# Fitting a nanobody to a helical site on a hemerythrin domain

This site poses a problem of mixed chemistry: its helices display leucines, a tyrosine and a cysteine beside arginines, glutamates, a serine and a histidine. A binder has to cover the nonpolar surface without leaving the polar groups buried and unpaired. The target is a hemerythrin domain-containing protein from Nannocystis, and the binder is a 118-residue nanobody (VHH).

Target sequence: MASIVDHLREEHERLRHSVRCLYSIAAGVDPQQQFYQLLCQYTAYARAEERILYSYMLHVRHLRERAVQGLEEHEQLDALFCRAEQTPCGCARWNATVRQLCERMSRHLREEERSLFELARTALTGQEAAGLGICFVAERTRVYRDLVHLKETTGPNPR

Starting nanobody: QVQLQESGGGLVQPGGSLRLSCAASGSISSILWMGWYRQVPGKERELVATILELDVTIFADSARGRFTISRGNAKNTVYLQMNNLKPEDTAVYYCWSIESSYKLVDTWGQGTQVTVSS

Folding the sequences together gives this model.
Amino acid sequence: MASIVDHLREEHERLRHSVRCLYSIAAGVDPQQQFYQLLCQYTAYARAEERILYSYMLHVRHLRERAVQGLEEHEQLDALFCRAEQTPCGCARWNATVRQLCERMSRHLREEERSLFELARTALTGQEAAGLGICFVAERTRVYRDLVHLKETTGPNPR
Amino acid sequence: QVQLQESGGGLVQPGGSLRLSCAASGSISSILWMGWYRQVPGKERELVATILELDVTIFADSARGRFTISRGNAKNTVYLQMNNLKPEDTAVYYCWSIESSYKLVDTWGQGTQVTVSS
Repeated sequence: MASIVDHLREEHERLRHSVRCLYSIAAGVDPQQQFYQLLCQYTAYARAEERILYSYMLHVRHLRERAVQGLEEHEQLDALFCRAEQTPCGCARWNATVRQLCERMSRHLREEERSLFELARTALTGQEAAGLGICFVAERTRVYRDLVHLKETTGPNPR
Repeated sequence: QVQLQESGGGLVQPGGSLRLSCAASGSISSILWMGWYRQVPGKERELVATILELDVTIFADSARGRFTISRGNAKNTVYLQMNNLKPEDTAVYYCWSIESSYKLVDTWGQGTQVTVSS
């Protein structure tokens, strides 16, 4: 059965792909659409990881420090996403912010793969890790749906 | 706001059993996890067992196999069944919950004493 670490690894690969797409900006690619995709994907991943895995780790002594680090890294990423959202797409400031975001994201993913995944694997039984995996997927799906719904409901200008 | 109320602690002989209860009230729809921690005087609180939605459970190594955690019919009550109790299980047991709010706000009960001694 797929564990929470397996699902996080899959999410990391999807995020890494989206970062590469946004950072490269090939001819014909819509950078605003690519940024929005990464924002929704990241936010759903981050909220689910916090709620399902970090919340458990905060209350296990030898895991606590790693969870605090992850929360701080997510706060930094959240701030960069917020800054980019408030900046006109494609301007020099936006490009600089997106570059910083992509670099910070890549570092965050590597750090989790280097440390977090092994800590989670050793702390949880196979059954526990599989159960958290189910919960992570459900929470990520719920957050993603709510983000897309929110965007749709803030849309039309009244005439 | 979530409030937690524990019950069921007491004095028991080694090998005995106790069942702890925790009732949540207030903003209970936002609860992700409920569970039990314990604290021996002079030491940090440590995890005993937790349960989240979909009845996924996690146990500390010291509790696995001897303790079970379950949810009541109303979903706002969590039980810790403690079997084959040992003197090392003596502690104040706290109910704990985590909400799905922006900052992962946790809430603690007042604690209930469990004493295992002959």

All structures and binding outcomes here are computed predictions, with no measurements behind them. Residues are numbered sequentially along each chain, not by an antibody scheme. Each mutant is made from and compared with the working design, meaning the best so far.

## I58K

Ile58 in CDR2, which rests against target Tyr56, Leu124, Glu128 and Leu132, becomes lysine. The mutant scores far below the working design and is dropped. No reliable bound arrangement emerges. Burying a charge in this largely nonpolar patch probably costs more than pairing with target Glu128 could repay.

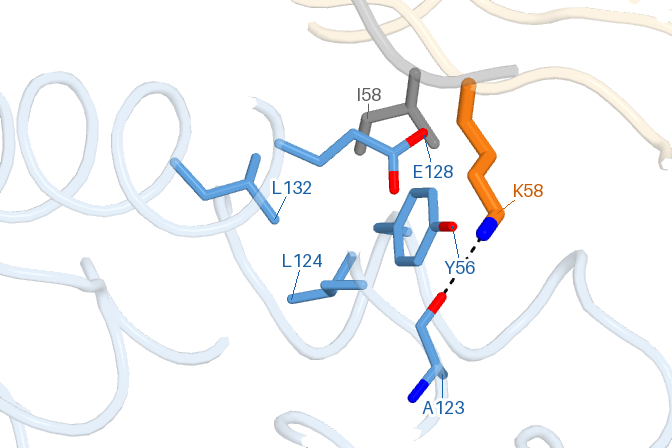
I58K beside target Tyr56, Leu124, Glu128 and Leu132, with the old side chain gray, the new one orange and target residues blue. Only one of the repeated predictions is pictured each time, with dashes for its possible hydrogen bonds; only those that persist from model to model count as bonds in the text.

## L54I

Leu54 in CDR2 lies against target Cys135 and is changed to its isomer, isoleucine. This mutant is predicted to bind worse, so leucine stays. Ile54 makes no consistent target contact, perhaps because branching nearer the backbone alters its reach or the loop's shape.

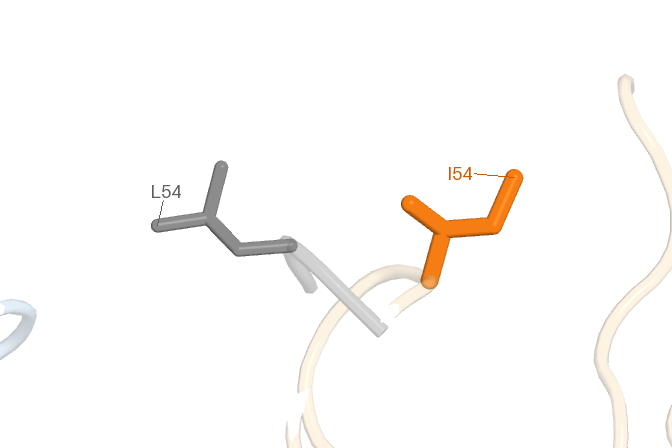
L54I, with the old binder laid onto the new pose.

## L32K

Lysine replaces Leu32, a CDR1 residue that leans on target Arg51. Predicted binding is far worse, and the edit is discarded. The nanobody can no longer be placed with confidence. A likely cause is the exchange of a nonpolar contact for a positive charge beside the positive arginine.

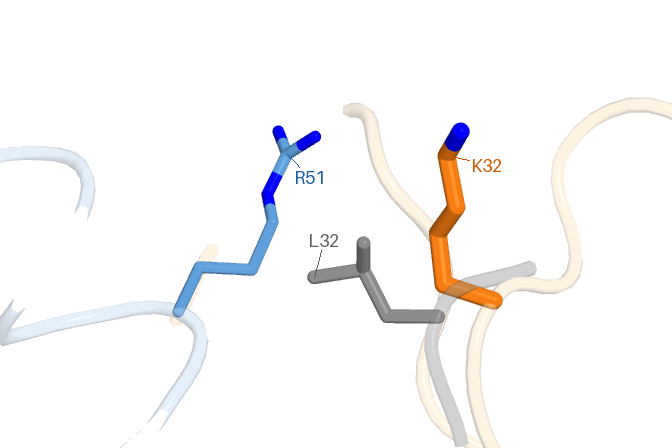
L32K next to target Arg51.

## T57I

Thr57 in CDR2, which only grazes target Glu128, becomes isoleucine. The result scores below the working design and is not kept. Ile57 grazes the same glutamate, so the contacts do not explain the decline.

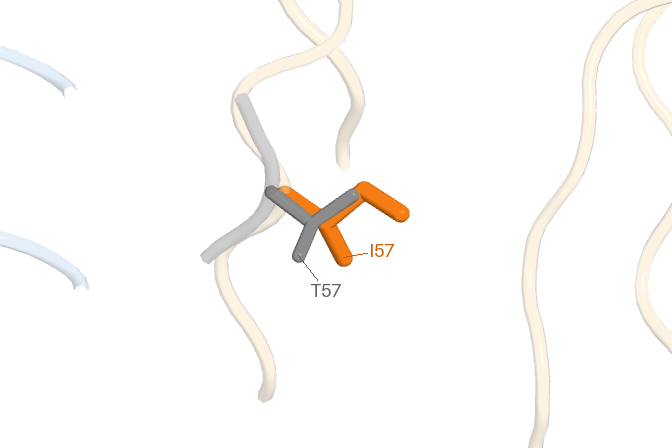
Close-up of the T57I edit.

## L54I and V56I

Two CDR2 residues become isoleucine: Leu54, on target Cys135, and Val56, on target Gly131 and Cys135. The pair scores far below the working design and is set aside. Its placement is too uncertain to assign contacts. L54I alone does less harm, which suggests that V56I adds to the damage, possibly by crowding the close approach to the target glycine.

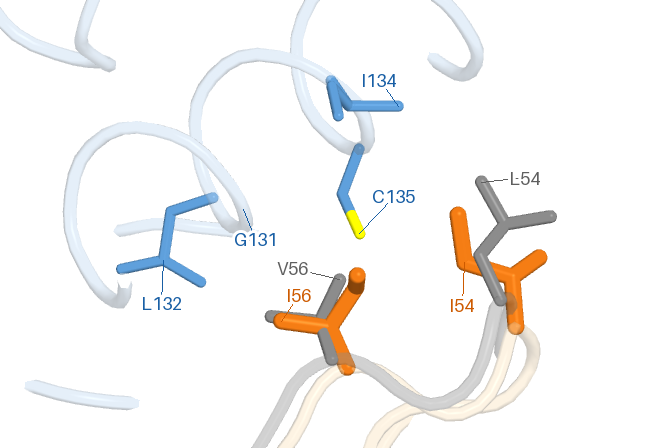
L54I and V56I with target Gly131, Leu132, Ile134 and Cys135.

## V56S

Binder Val56, covering target Gly131 and Cys135, now becomes serine. The mutant is predicted to bind far worse, and valine is retained. No dependable complex is obtained. Glycine leaves a shallow hollow on a helix, which valine plausibly fills better than a small polar side chain does.

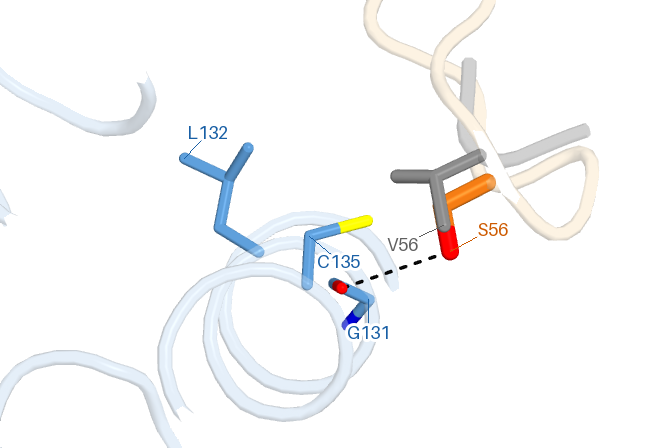
V56S facing target Gly131, Leu132 and Cys135.

## D106Q

Asp106 in CDR3, in marginal contact with target His59, is changed to glutamine. The mutant scores about level with the working design, which keeps aspartate. Gln106 both lies against the histidine and hydrogen-bonds to it. The new bond may do little more than replace bonds to water.

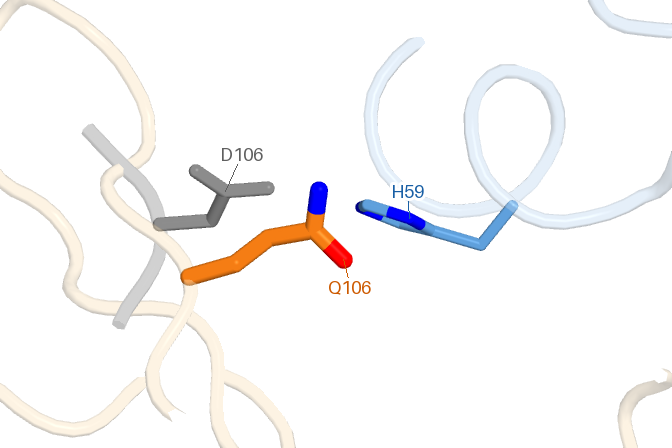
D106Q beside target His59.

## L32N and I58S

Binder Leu32, on target Arg51, becomes asparagine, while binder Ile58, on target Tyr56, Leu124, Glu128 and Leu132, becomes serine. Together they score far below the working design, and neither is kept. The binding geometry is unresolved. Making two nonpolar contacts polar is a likely cause, though the edits' shares cannot be separated.

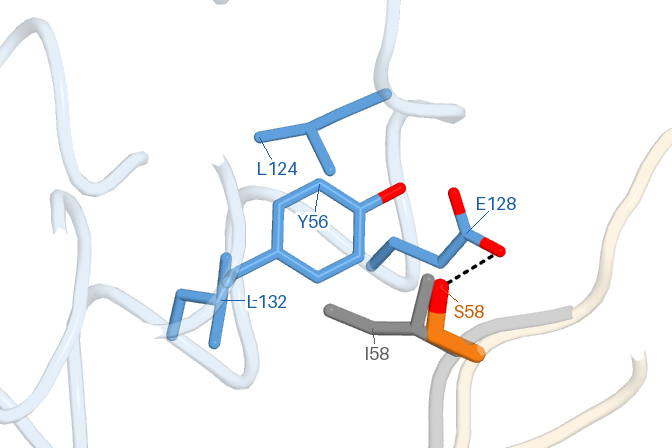
I58S with target Tyr56, Leu124, Glu128 and Leu132.

## W96Y and L104V

In CDR3, tyrosine replaces Trp96, which touches and hydrogen-bonds to target His59, and valine replaces Leu104, which touches target Ser55. Predicted binding is about unchanged, and the working design stands.

Tyr96 keeps the histidine contact without the bond, Val104 meets target Leu58 instead of Ser55, and binder Tyr102 reaches target Glu50 and Leu71. Binder Trp33 trades its hydrogen bond to target Ser55 for packing and leaves target Leu132. These gains and losses may cancel.

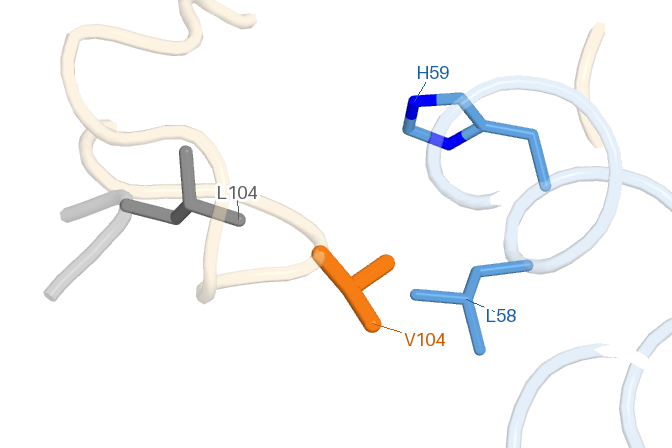
L104V near target Leu58 and His59, with the old binder laid onto the new pose.

## I98V

Ile98 in CDR3, against target Ser55, is shortened to valine. This mutant scores above the working design and takes its place. Val98 keeps the serine contact, while binder Ser100 and the backbone of binder Ser101 gain hydrogen bonds to target Arg51, and binder Trp108 meets target His59. The smaller side chain may let CDR3 settle closer to the helix.

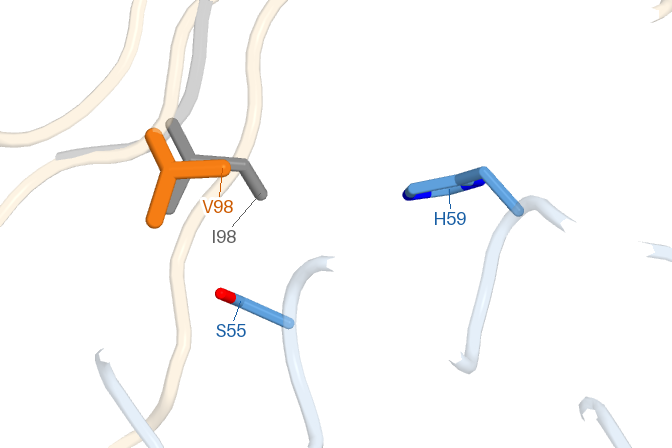
I98V with target Ser55 and His59.

## W33V

Valine replaces Trp33 in CDR1, which hydrogen-bonds to target Ser55 and the backbone of target Arg51 while resting on target Tyr56 and Leu132. The mutant is predicted to bind far worse and is dropped. It has no trustworthy docked position, probably because valine offers neither the broad indole surface nor its hydrogen-bond donor.

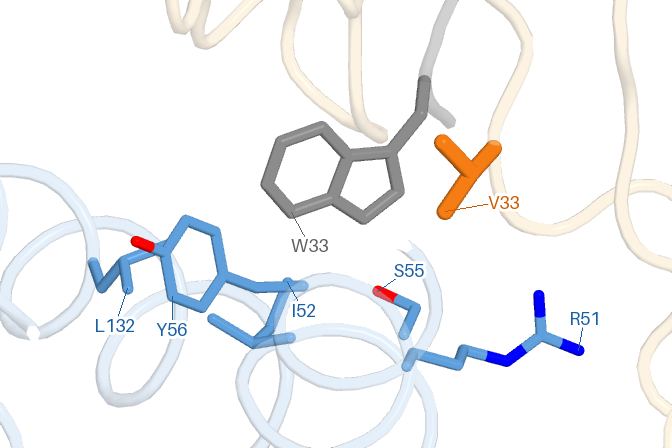
W33V among target Arg51, Ile52, Ser55, Tyr56 and Leu132.

## L104Y and D106S

In CDR3, Leu104, on target Ser55, becomes tyrosine, and Asp106, which in the current working design hydrogen-bonds to target His59, becomes serine. The pair scores far above the working design, and both edits are carried forward with I98V.

Tyr104 spreads across target Glu50, Arg51, Ser55 and Leu58. It hydrogen-bonds to the backbone of target Arg51 and, through its own backbone, to target His59, which Ser106 only brushes. Binder Tyr37 exchanges packing on that histidine for a bond to its backbone, and binder Leu47 meets target Tyr56. Binder Trp33 gains packing on target Ser55 but loses its bond to target Arg51, and binder Glu44 loses a salt bridge to target Arg64. The tyrosine's wide coverage is a plausible source of the gain, but this mutant alone cannot apportion credit.

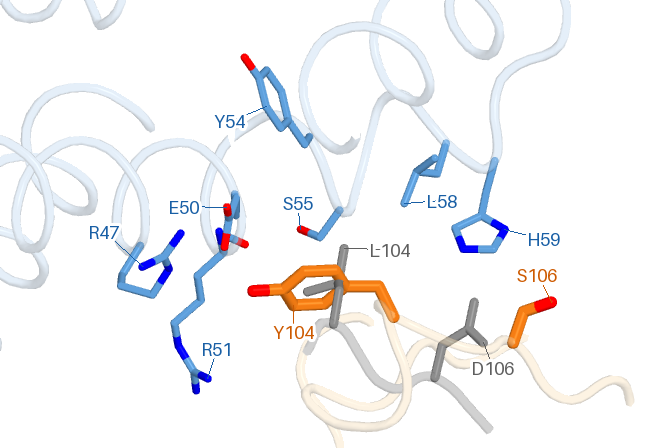
L104Y and D106S with target Glu50, Arg51, Ser55, Leu58 and His59.

## L54Y

Leu54 in CDR2, which at this stage has no stable target contact, becomes tyrosine. The mutant scores about the same, and leucine remains. Tyr54 merely skims target Cys135, so the ring probably buries too little surface to matter.

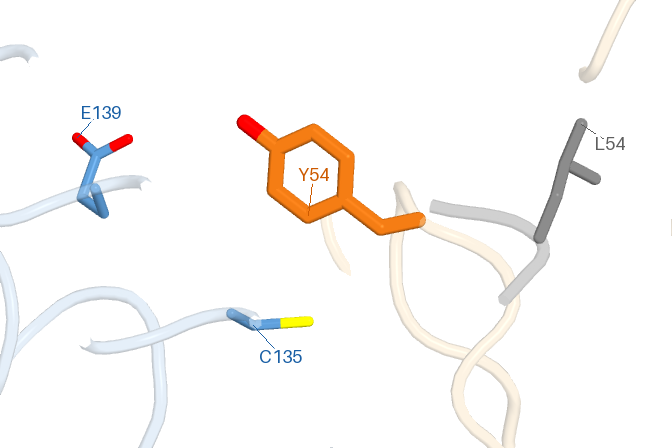
L54Y near target Cys135 and Glu139, with the old binder laid onto the new pose.

## Y104L

Binder Tyr104, spanning target Glu50, Arg51, Ser55 and Leu58 and bonded to target Arg51 and His59, reverts to leucine. The reversion is predicted to bind worse, so tyrosine stays. Leu104 touches only target Ser55 and Leu58, without the hydrogen bonds. Since binder Ser106 is unchanged, this isolates a benefit of the tyrosine, probably from its greater reach. It does not show that tyrosine supplies the whole of the earlier gain.

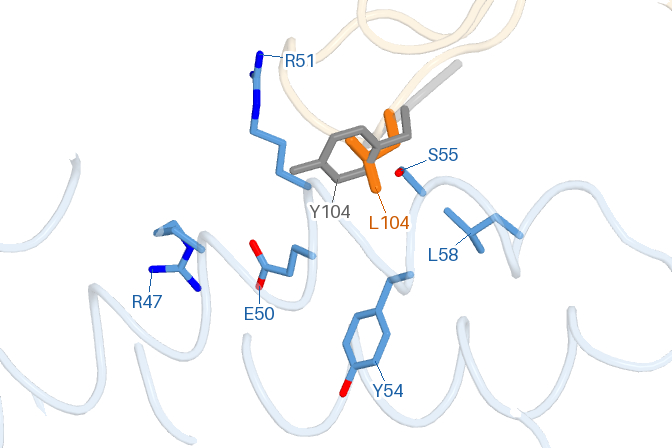
Y104L with target Glu50, Arg51, Ser55 and Leu58.

## L52N

Asparagine replaces Leu52, a CDR2 residue lying on target Ile52 and Cys135. The mutant is predicted to bind better and becomes the working design. Asn52 has only glancing contact with target Leu132 and Cys135, and binder Tyr104 loses its bond to the backbone of target Arg51. The contacts do not account for the improvement.

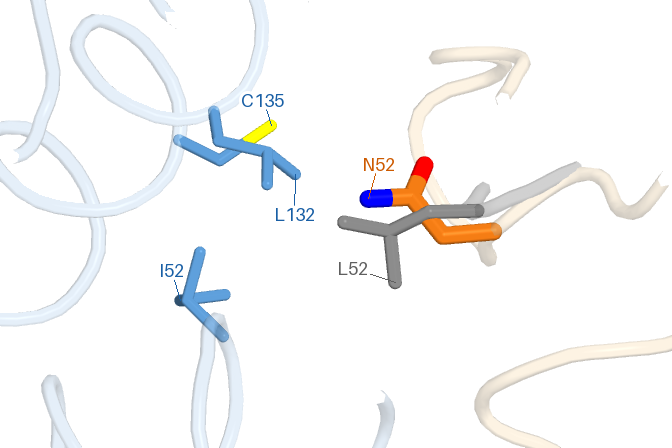
L52N beside target Ile52, Leu132 and Cys135.

## I58A and K103G

Binder Ile58, now on target Tyr56, Leu124 and Glu128, becomes alanine, and Lys103 in CDR3, which just reaches target Leu58, becomes glycine. The combination scores far below the working design and is discarded.

Ala58 retains only target Tyr56, Gly103 has no lasting contact, and binder Val56 picks up target Cys135. An underfilled patch would fit the other results at binder position 58, but glycine could also loosen CDR3, and neither edit is isolated.

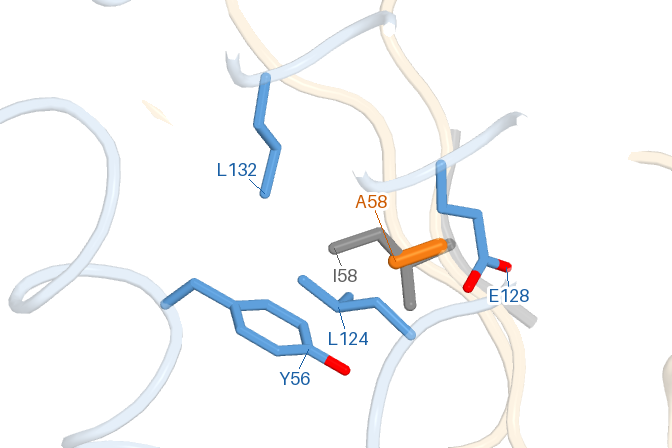
I58A with target Tyr56, Leu124, Glu128 and Leu132.

## I58F

Binder Ile58, seated on target Tyr56, Leu124 and Glu128, becomes phenylalanine. The mutant scores below the working design, which keeps isoleucine. Phe58 holds those contacts and adds target Leu132. However, binder Phe59 loses its backbone hydrogen bond to target Glu128, and binder Arg64 loses its packing against target Thr125. The ring seems to suit the patch chemically while pushing its neighbors out of place.

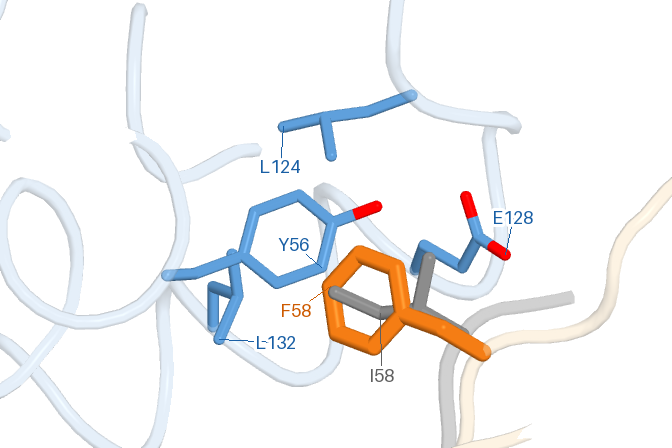
I58F with target Tyr56, Leu124, Glu128 and Leu132.

## L52N, I98V, L104Y and D106S together

The best design overall carries these four edits. It is predicted to bind far better than the starting nanobody, and its interface is modelled with confidence.

Final nanobody: QVQLQESGGGLVQPGGSLRLSCAASGSISSILWMGWYRQVPGKERELVATINELDVTIFADSARGRFTISRGNAKNTVYLQMNNLKPEDTAVYYCWSVESSYKYVSTWGQGTQVTVSS

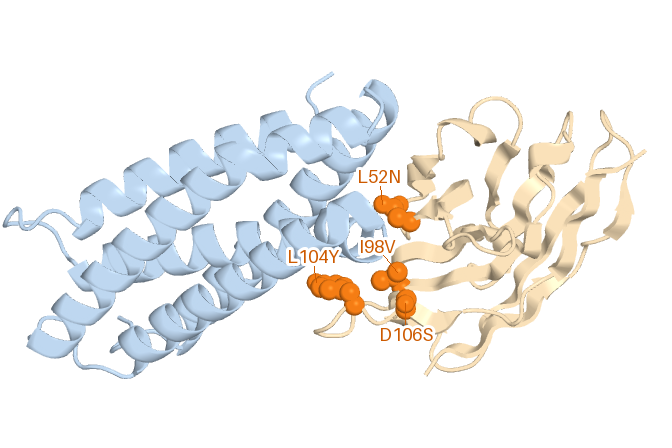
The whole final complex, with the target pale blue, the binder pale orange and side chains that differ from the start as orange spheres.

## What this target wants from a binder

The predictions favor nonpolar anchors in CDR1 and CDR2. Binder Trp33 supplies a broad ring over target Tyr56 and Leu132 and a hydrogen bond to target Ser55. Binder position 58 does best with a medium aliphatic side chain against target Tyr56, Leu124 and Glu128, position 56 with a compact valine over target Gly131, and position 32 with leucine beside target Arg51.

In CDR3, they favor tyrosine at 104, lying along the target helix from Glu50 to His59, and valine over isoleucine at 98. Asparagine is preferred to leucine at binder position 52, for reasons that remain unclear.

The predictions argue against lysine at binder positions 32 and 58, serine at 56, a small residue such as valine at 33, and isoleucine at 54 or 57. Extra contact alone is a poor guide: glutamine at 106 adds a hydrogen bond with no predicted gain, and phenylalanine at 58 touches more of the target yet is predicted to bind worse.